The target was NH(3)-dependent NAD(+) synthetase (nadE) from Coprothermobacter proteolyticus.

Target sequence: MNTAMEETQRIEQFLRKALVSERKHGYLIGVSGGLDSAVVLKLLVQAVGKENVLGLILPDRDTEKKSTTLARSLLEQEKVPYKVISMTPLLRHLGVYKDMPLFLLPTRGLKESIVRRFYNDYTKKLNKPVFFAQWEEPPTQLPYFYEGIAYYRIKHRVRMATLYYYAEKNDYLLVGCTNLSERLIGFYVKYGDDVCDVAPIAHLYKTEVRQLSEYLSVPEDIRNRPPSPDLIPGITDEYSLGINYETLDQILAGLEEGKTAEDLKQLFPADIVELVINQVKFTQKLEGKPYMLKRA

Starting nanobody (VHH), numbered sequentially rather than by an antibody scheme: DVQLVESGGGLVQPGGSLRLSCAASGFNFDQYAVGWFRQAPGKEREFIGAISFSGESTYYAVSEKGRFTISRDNSKNTLYLQMNSLRPEDTAVYYCAAQEGWYDLEDSSDFRYWGQGTLVTVSS

Predicted complex (target, then binder):
Amino acid sequence: MNTAMEETQRIEQFLRKALVSERKHGYLIGVSGGLDSAVVLKLLVQAVGKENVLGLILPDRDTEKKSTTLARSLLEQEKVPYKVISMTPLLRHLGVYKDMPLFLLPTRGLKESIVRRFYNDYTKKLNKPVFFAQWEEPPTQLPYFYEGIAYYRIKHRVRMATLYYYAEKNDYLLVGCTNLSERLIGFYVKYGDDVCDVAPIAHLYKTEVRQLSEYLSVPEDIRNRPPSPDLIPGITDEYSLGINYETLDQILAGLEEGKTAEDLKQLFPADIVELVINQVKFTQKLEGKPYMLKRA
Amino acid sequence: DVQLVESGGGLVQPGGSLRLSCAASGFNFDQYAVGWFRQAPGKEREFIGAISFSGESTYYAVSEKGRFTISRDNSKNTLYLQMNSLRPEDTAVYYCAAQEGWYDLEDSSDFRYWGQGTLVTVSS
């Protein structure tokens, strides 16, 4: 990454050029109360002005109150107009909340505890963190395994649909907040949070996004939060991955520099290195296109 | 159980002042932008002004500049409207309203919760 100042200027120019190229009036952004959307919001305001940005906060039943509060506070500080639109009625209508009977648990703390017990049990039975195991056929029946996958992924897809509806209503481009770390290991939902018109931080590792957040004066209470999609009680990015971002990004950067698996195993646990390398290879197959016959 | 209850309305002489209050319950008041509308007999509902969830931003209709002041006390879940230099044309039912965002504030359709209103009569 260039210096934070140079990288900010480069991204701002990219954002201005995209508006001209697409002949749009501004940007729509989903603001989660997390780090990545906060950084992108700051960049948008600097690039195109607060009047040309519209924020959407899209909570559902399981969204932590603090996430919504931080998102509102940031949008107010940046003087960006925003709407809060609950996803709960759509998700309830689809039956999503019935597939995981969390409604039987009276407190968020109890929901988090039970969800974490299921994740720990899955990790033991699959012998790897749940994120990496989600594409495998489990060796035994695991309760709520496929329901949990569908539960998590549909929330991103409903958010994507809602974001595009409001982008099109306003003749705006949808900006995405996926970073390079997420792209390389497939830590996104296909046809969900990976879908956007413009992706201004897709070339930056998560740890580089953190550096940029300091330069952009993103509030500390956002910068210090554990990364989380905030869709399932108790589940952060690093809990799902079983790897912290510092370690993940060092392995990914080493691969970019041409280091071999053997080079990396001298610095990091061998099983973690193999898990990441295999995931990067797998993710290359997931890139964004249906299988199609070539024209004869 | 969401409630917004206005109070402080009444009869006041032209040139006088009046302070309206709006007590909120049944929702997280400190997460909502809140504002005031009014409706005179035979007229459409008119936006007066709004204050953001934190109280750091205010927005007033151009016509009300300088005479009215909006404030909030999140510890008491209360919105206020201080009205000064009142005129007979200020006679109306005054409503408080709440919105989860900070968007399109003059459009009453973007406000989710509404009070039942309090009557202000400005007459000699």

All structures and binding outcomes described here were computational predictions, and none was measured experimentally.

The first step, E56D in the nanobody's CDR2, was predicted to impair binding relative to the starting design, which remained the reference. E56 had formed a backbone hydrogen bond with target E76, although the two negative charges lay close together. Aspartate kept that charge on a shorter side chain, and the variant could not be placed reliably on the target.

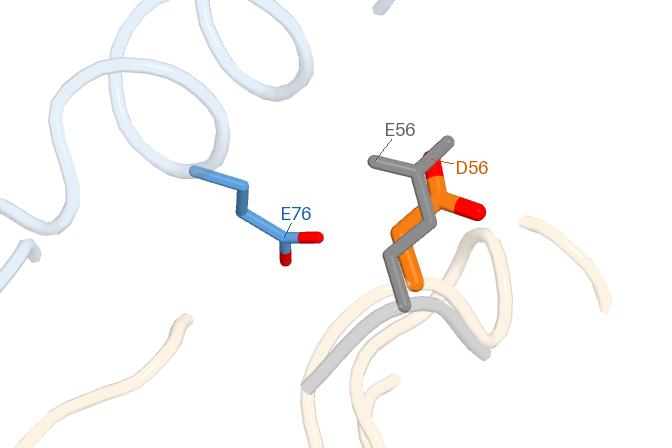
E56D beside target E76, with the old side chain in gray, the new one in orange and target residues in blue. Dashes in these pictures mark polar contacts in a single prediction; the text follows the consensus of the predictions, so the two can differ.

With F53D, also in CDR2, computed binding went down, and the substitution was discarded. The phenylalanine ring had rested against R72, S73 and E76 on a target helix, whereas the variant had no dependable binding geometry. Aspartate probably both removed a packing surface and brought another negative charge toward E76.

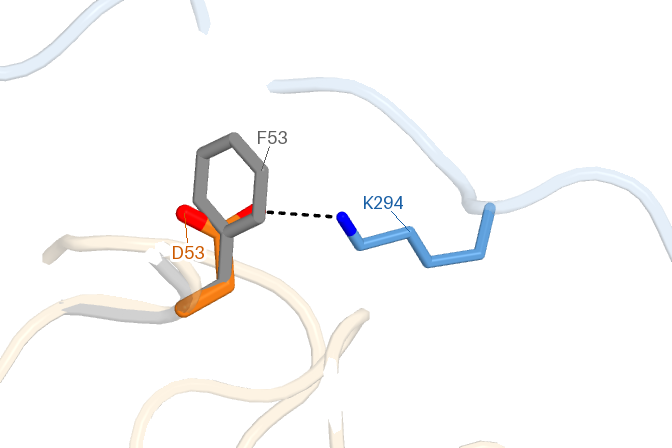
F53D and target K294, with the old binder superimposed on the new pose.

The E56N variant was predicted to bind more tightly and became the reference. N56 only grazed target E76, without the earlier backbone hydrogen bond, and binder F53 lost its contact with target S73. Asparagine and aspartate are similar in size yet had opposite effects, which suggested that relief of charge repulsion outweighed the lost contacts.

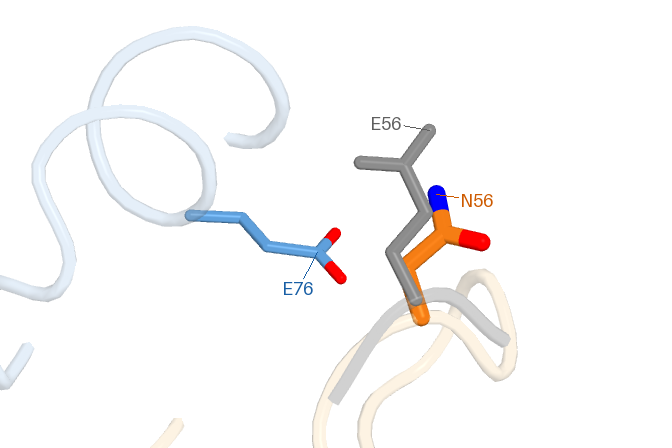
E56N shown with target E76.

Combining F53T with Y103V in CDR3 was predicted to be strongly deleterious, and neither was kept. F53 had lain against target R72 and E76, and Y103 against the target strand residues L54 and K83. With both rings replaced by small branched side chains, no reliable complex emerged. Lost packing was a likely cause, but it could not be apportioned between the positions.

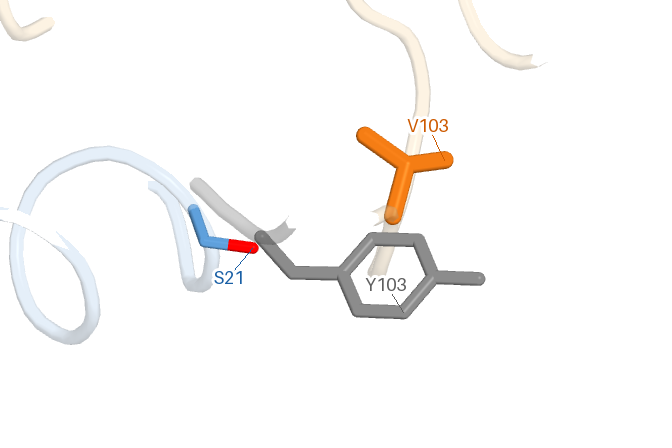
Y103V and target S21, with the old binder superimposed on the new pose.

Computed binding fell sharply with G101K in CDR3, so glycine was retained. G101 had made only glancing contact with target Y82, K83 and V84, and the lysine variant's placement was uncertain. A long, positive side chain may have been hard to fit near K83, or the loop may have needed the backbone freedom of glycine.

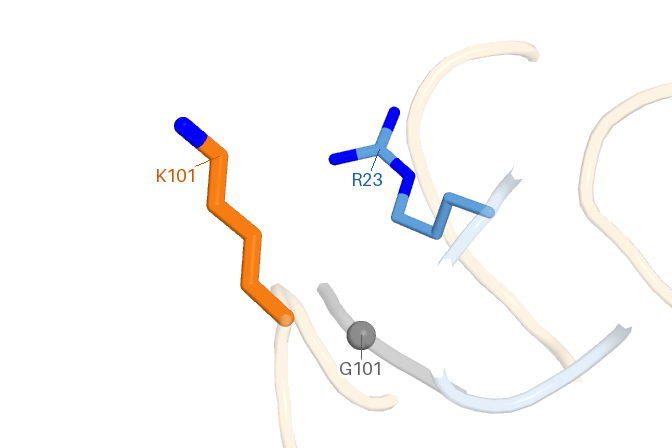
G101K and target R23, with the old binder superimposed on the new pose.

The next step paired Q31E in CDR1 with F53Y and was predicted to improve binding, so both joined N56 in the reference. Q31 had contacted target R72 through packing and a backbone hydrogen bond. E31 kept the packing, lost that bond and formed a salt bridge with target K65. Y53 preserved the ring's contacts with target R72 and E76 and added a hydrogen bond to the backbone of S73. Either new interaction could have contributed, as neither substitution was tested alone.

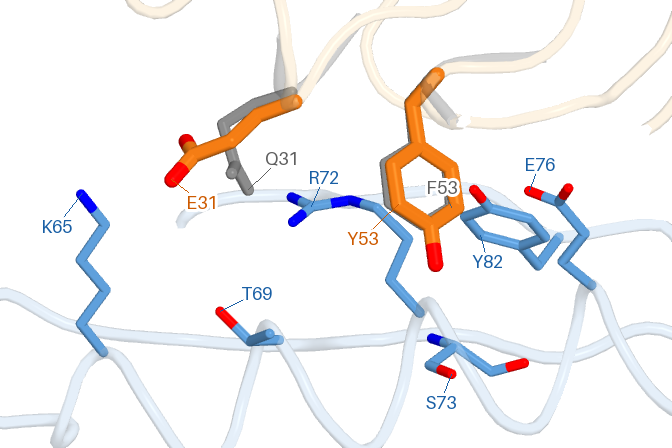
Q31E and F53Y among target K65, T69, R72, S73, E76 and Y82.

A variant carrying the reversion E31Q and the CDR2 substitution S57A was expected to be a much weaker binder and was set aside. E31 had paired with target K65 and leaned on R72, while S57 had scarcely reached target E76. The variant gave no trustworthy structure of the complex. Loss of the salt bridge was a plausible explanation, although S57 might also have supported its own loop.

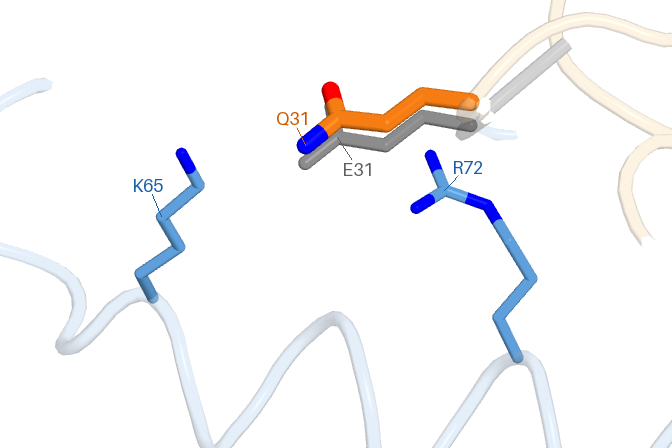
E31Q shown with target K65 and R72.

Y103E was predicted to impair binding severely, leaving the reference unchanged. In that reference, Y103 lay against target L54 and K83 and was hydrogen-bonded to N170. Glutamate might in principle have paired with K83, but no convincing bound arrangement was found. The position appeared to need the broad nonpolar face of a ring more than a complementary charge.

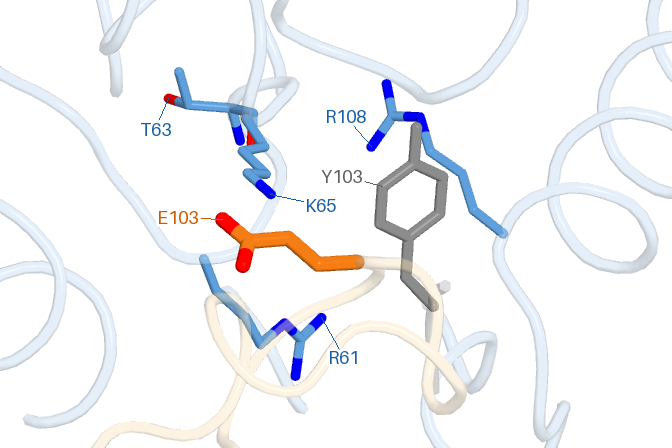
Y103E and target R61, T63, K65 and R108, with the old binder superimposed on the new pose.

When E31Q was combined with E100M in CDR3, computed binding dropped steeply, and the pair was rejected. E100 had formed a salt bridge with target R72, as well as packing against V84 and sharing a backbone hydrogen bond with it. The variant, whose contacts could not be assigned with confidence, lacked the acidic partners of both K65 and R72. That loss probably mattered, though the cost of E100M alone remained unknown.

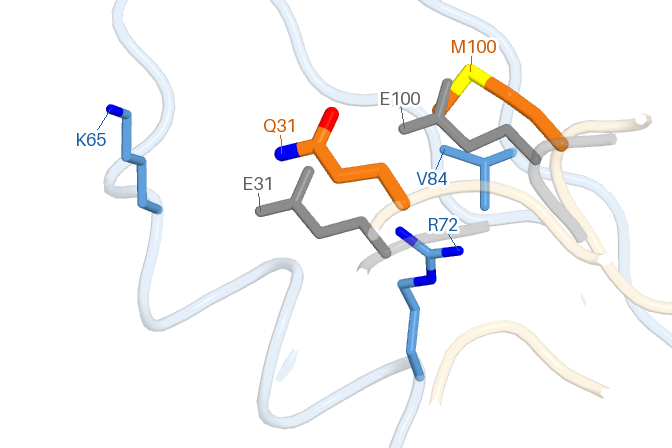
E31Q and E100M shown with target K65, R72 and V84.

D110S in CDR3 was predicted to be roughly neutral and was not carried forward. D110 had formed a salt bridge with target K83, whereas serine made no persistent contact. Meanwhile, binder Y103 gained packing against target Y82 and lost its contacts with L54 and N170. The salt bridge thus seemed dispensable, at least with a small polar replacement.

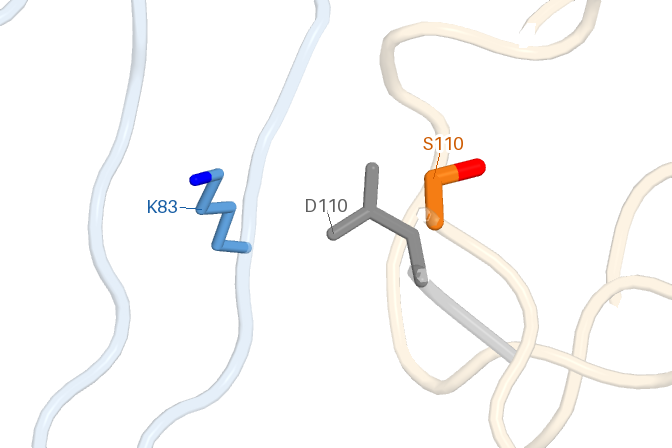
D110S shown with target K83.

At the same position, D110E was predicted to be beneficial and entered the reference. Both acids formed a salt bridge with target K83, so the contacts alone did not explain the gain. The extra methylene of glutamate may have let the charges meet with less strain.

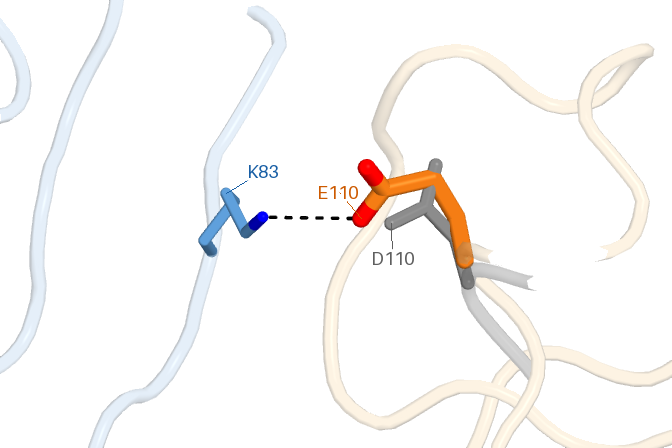
D110E shown with target K83.

The E110Y variant was predicted to bind far more weakly, and glutamate stayed. Tyrosine could not maintain the salt bridge to target K83, and the binding mode became uncertain. Since serine had been tolerated here, charge loss seemed an incomplete explanation, and the bulky ring may have fitted poorly.

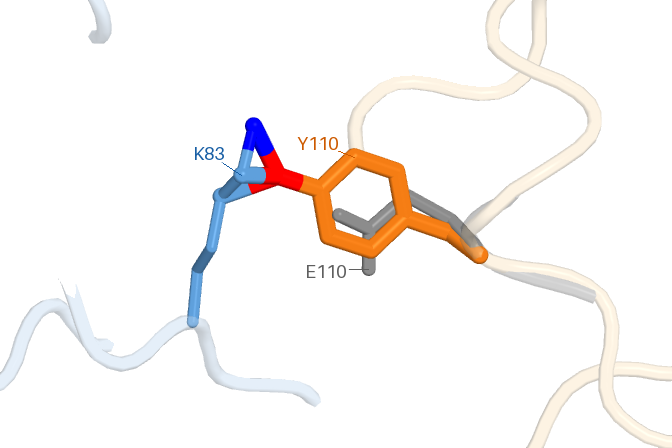
E110Y and target K83, with the old binder superimposed on the new pose.

E31W lowered computed binding substantially and was not adopted. Tryptophan lay against target T68, T69 and R72, but the salt bridge with K65 was gone. Binder Y53 also lost a hydrogen bond that it made to target E76 in the reference. Broader packing apparently did not compensate for these polar interactions.

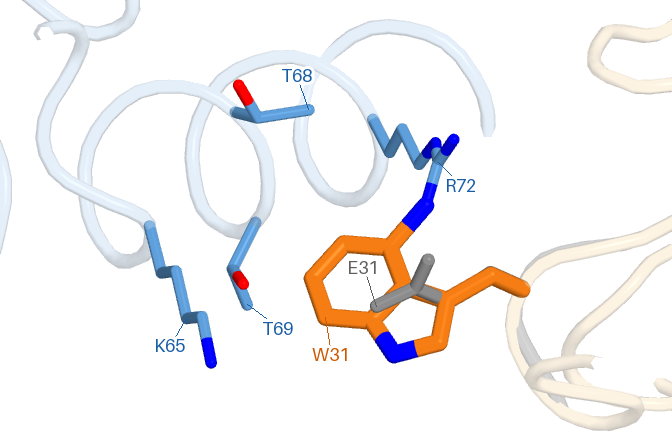
E31W among target K65, T68, T69 and R72.

W102V in CDR3 was predicted to be highly deleterious, so tryptophan was kept. W102 had rested against target Y82, with a hydrogen bond joining their backbones, and the valine variant could not be positioned with confidence. Valine has the same backbone groups, which suggested that the large ring supplied packing or held the loop in place for that bond.

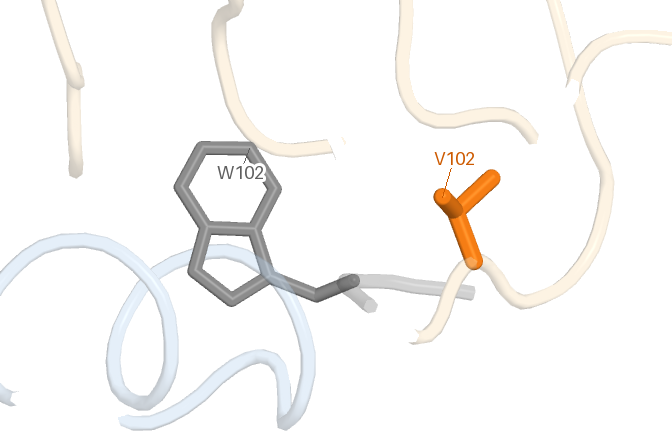
W102V, with the old binder superimposed on the new pose.

The best design of the series carried Q31E, F53Y, E56N and D110E. It was expected to be a much stronger binder than the starting nanobody, and its interface was predicted with moderate confidence.

Final sequence: DVQLVESGGGLVQPGGSLRLSCAASGFNFDEYAVGWFRQAPGKEREFIGAISYSGNSTYYAVSEKGRFTISRDNSKNTLYLQMNSLRPEDTAVYYCAAQEGWYDLEDSSEFRYWGQGTLVTVSS

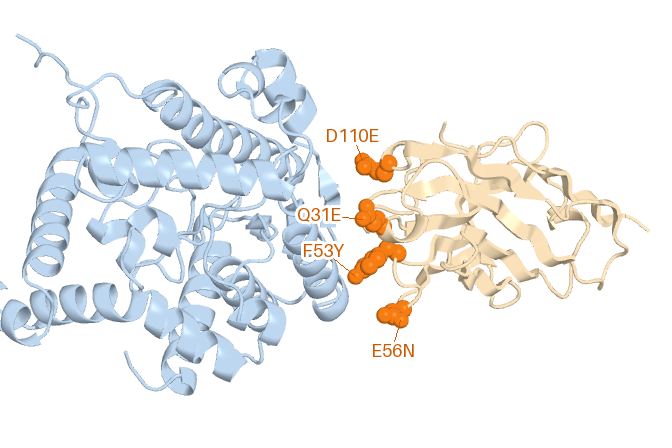
The whole final complex, with the target in pale blue, the binder in pale orange and the side chains that differ from the start as orange spheres.

Overall, the predictions favored a binder that met the target's basic residues with glutamates: E31 opposite K65, E100 opposite R72 and E110 opposite K83. Around the acidic target residue E76 they favored neutral polar groups, with binder S52, Y53 and S54 providing hydrogen bonds and asparagine replacing the acid at position 56. Aromatic side chains carried much of the packing, with Y53 against target R72 and E76, W102 against Y82, and Y103 against L54 and K83. CDR3 was also held by backbone hydrogen bonds from E100 to target V84 and from W102 to target Y82, with glycine preferred over lysine between them. The predictions disfavored acids at binder positions 53, 56 and 103, small replacements for the interface rings, and bulky aromatics in place of the glutamates at 31 and 110.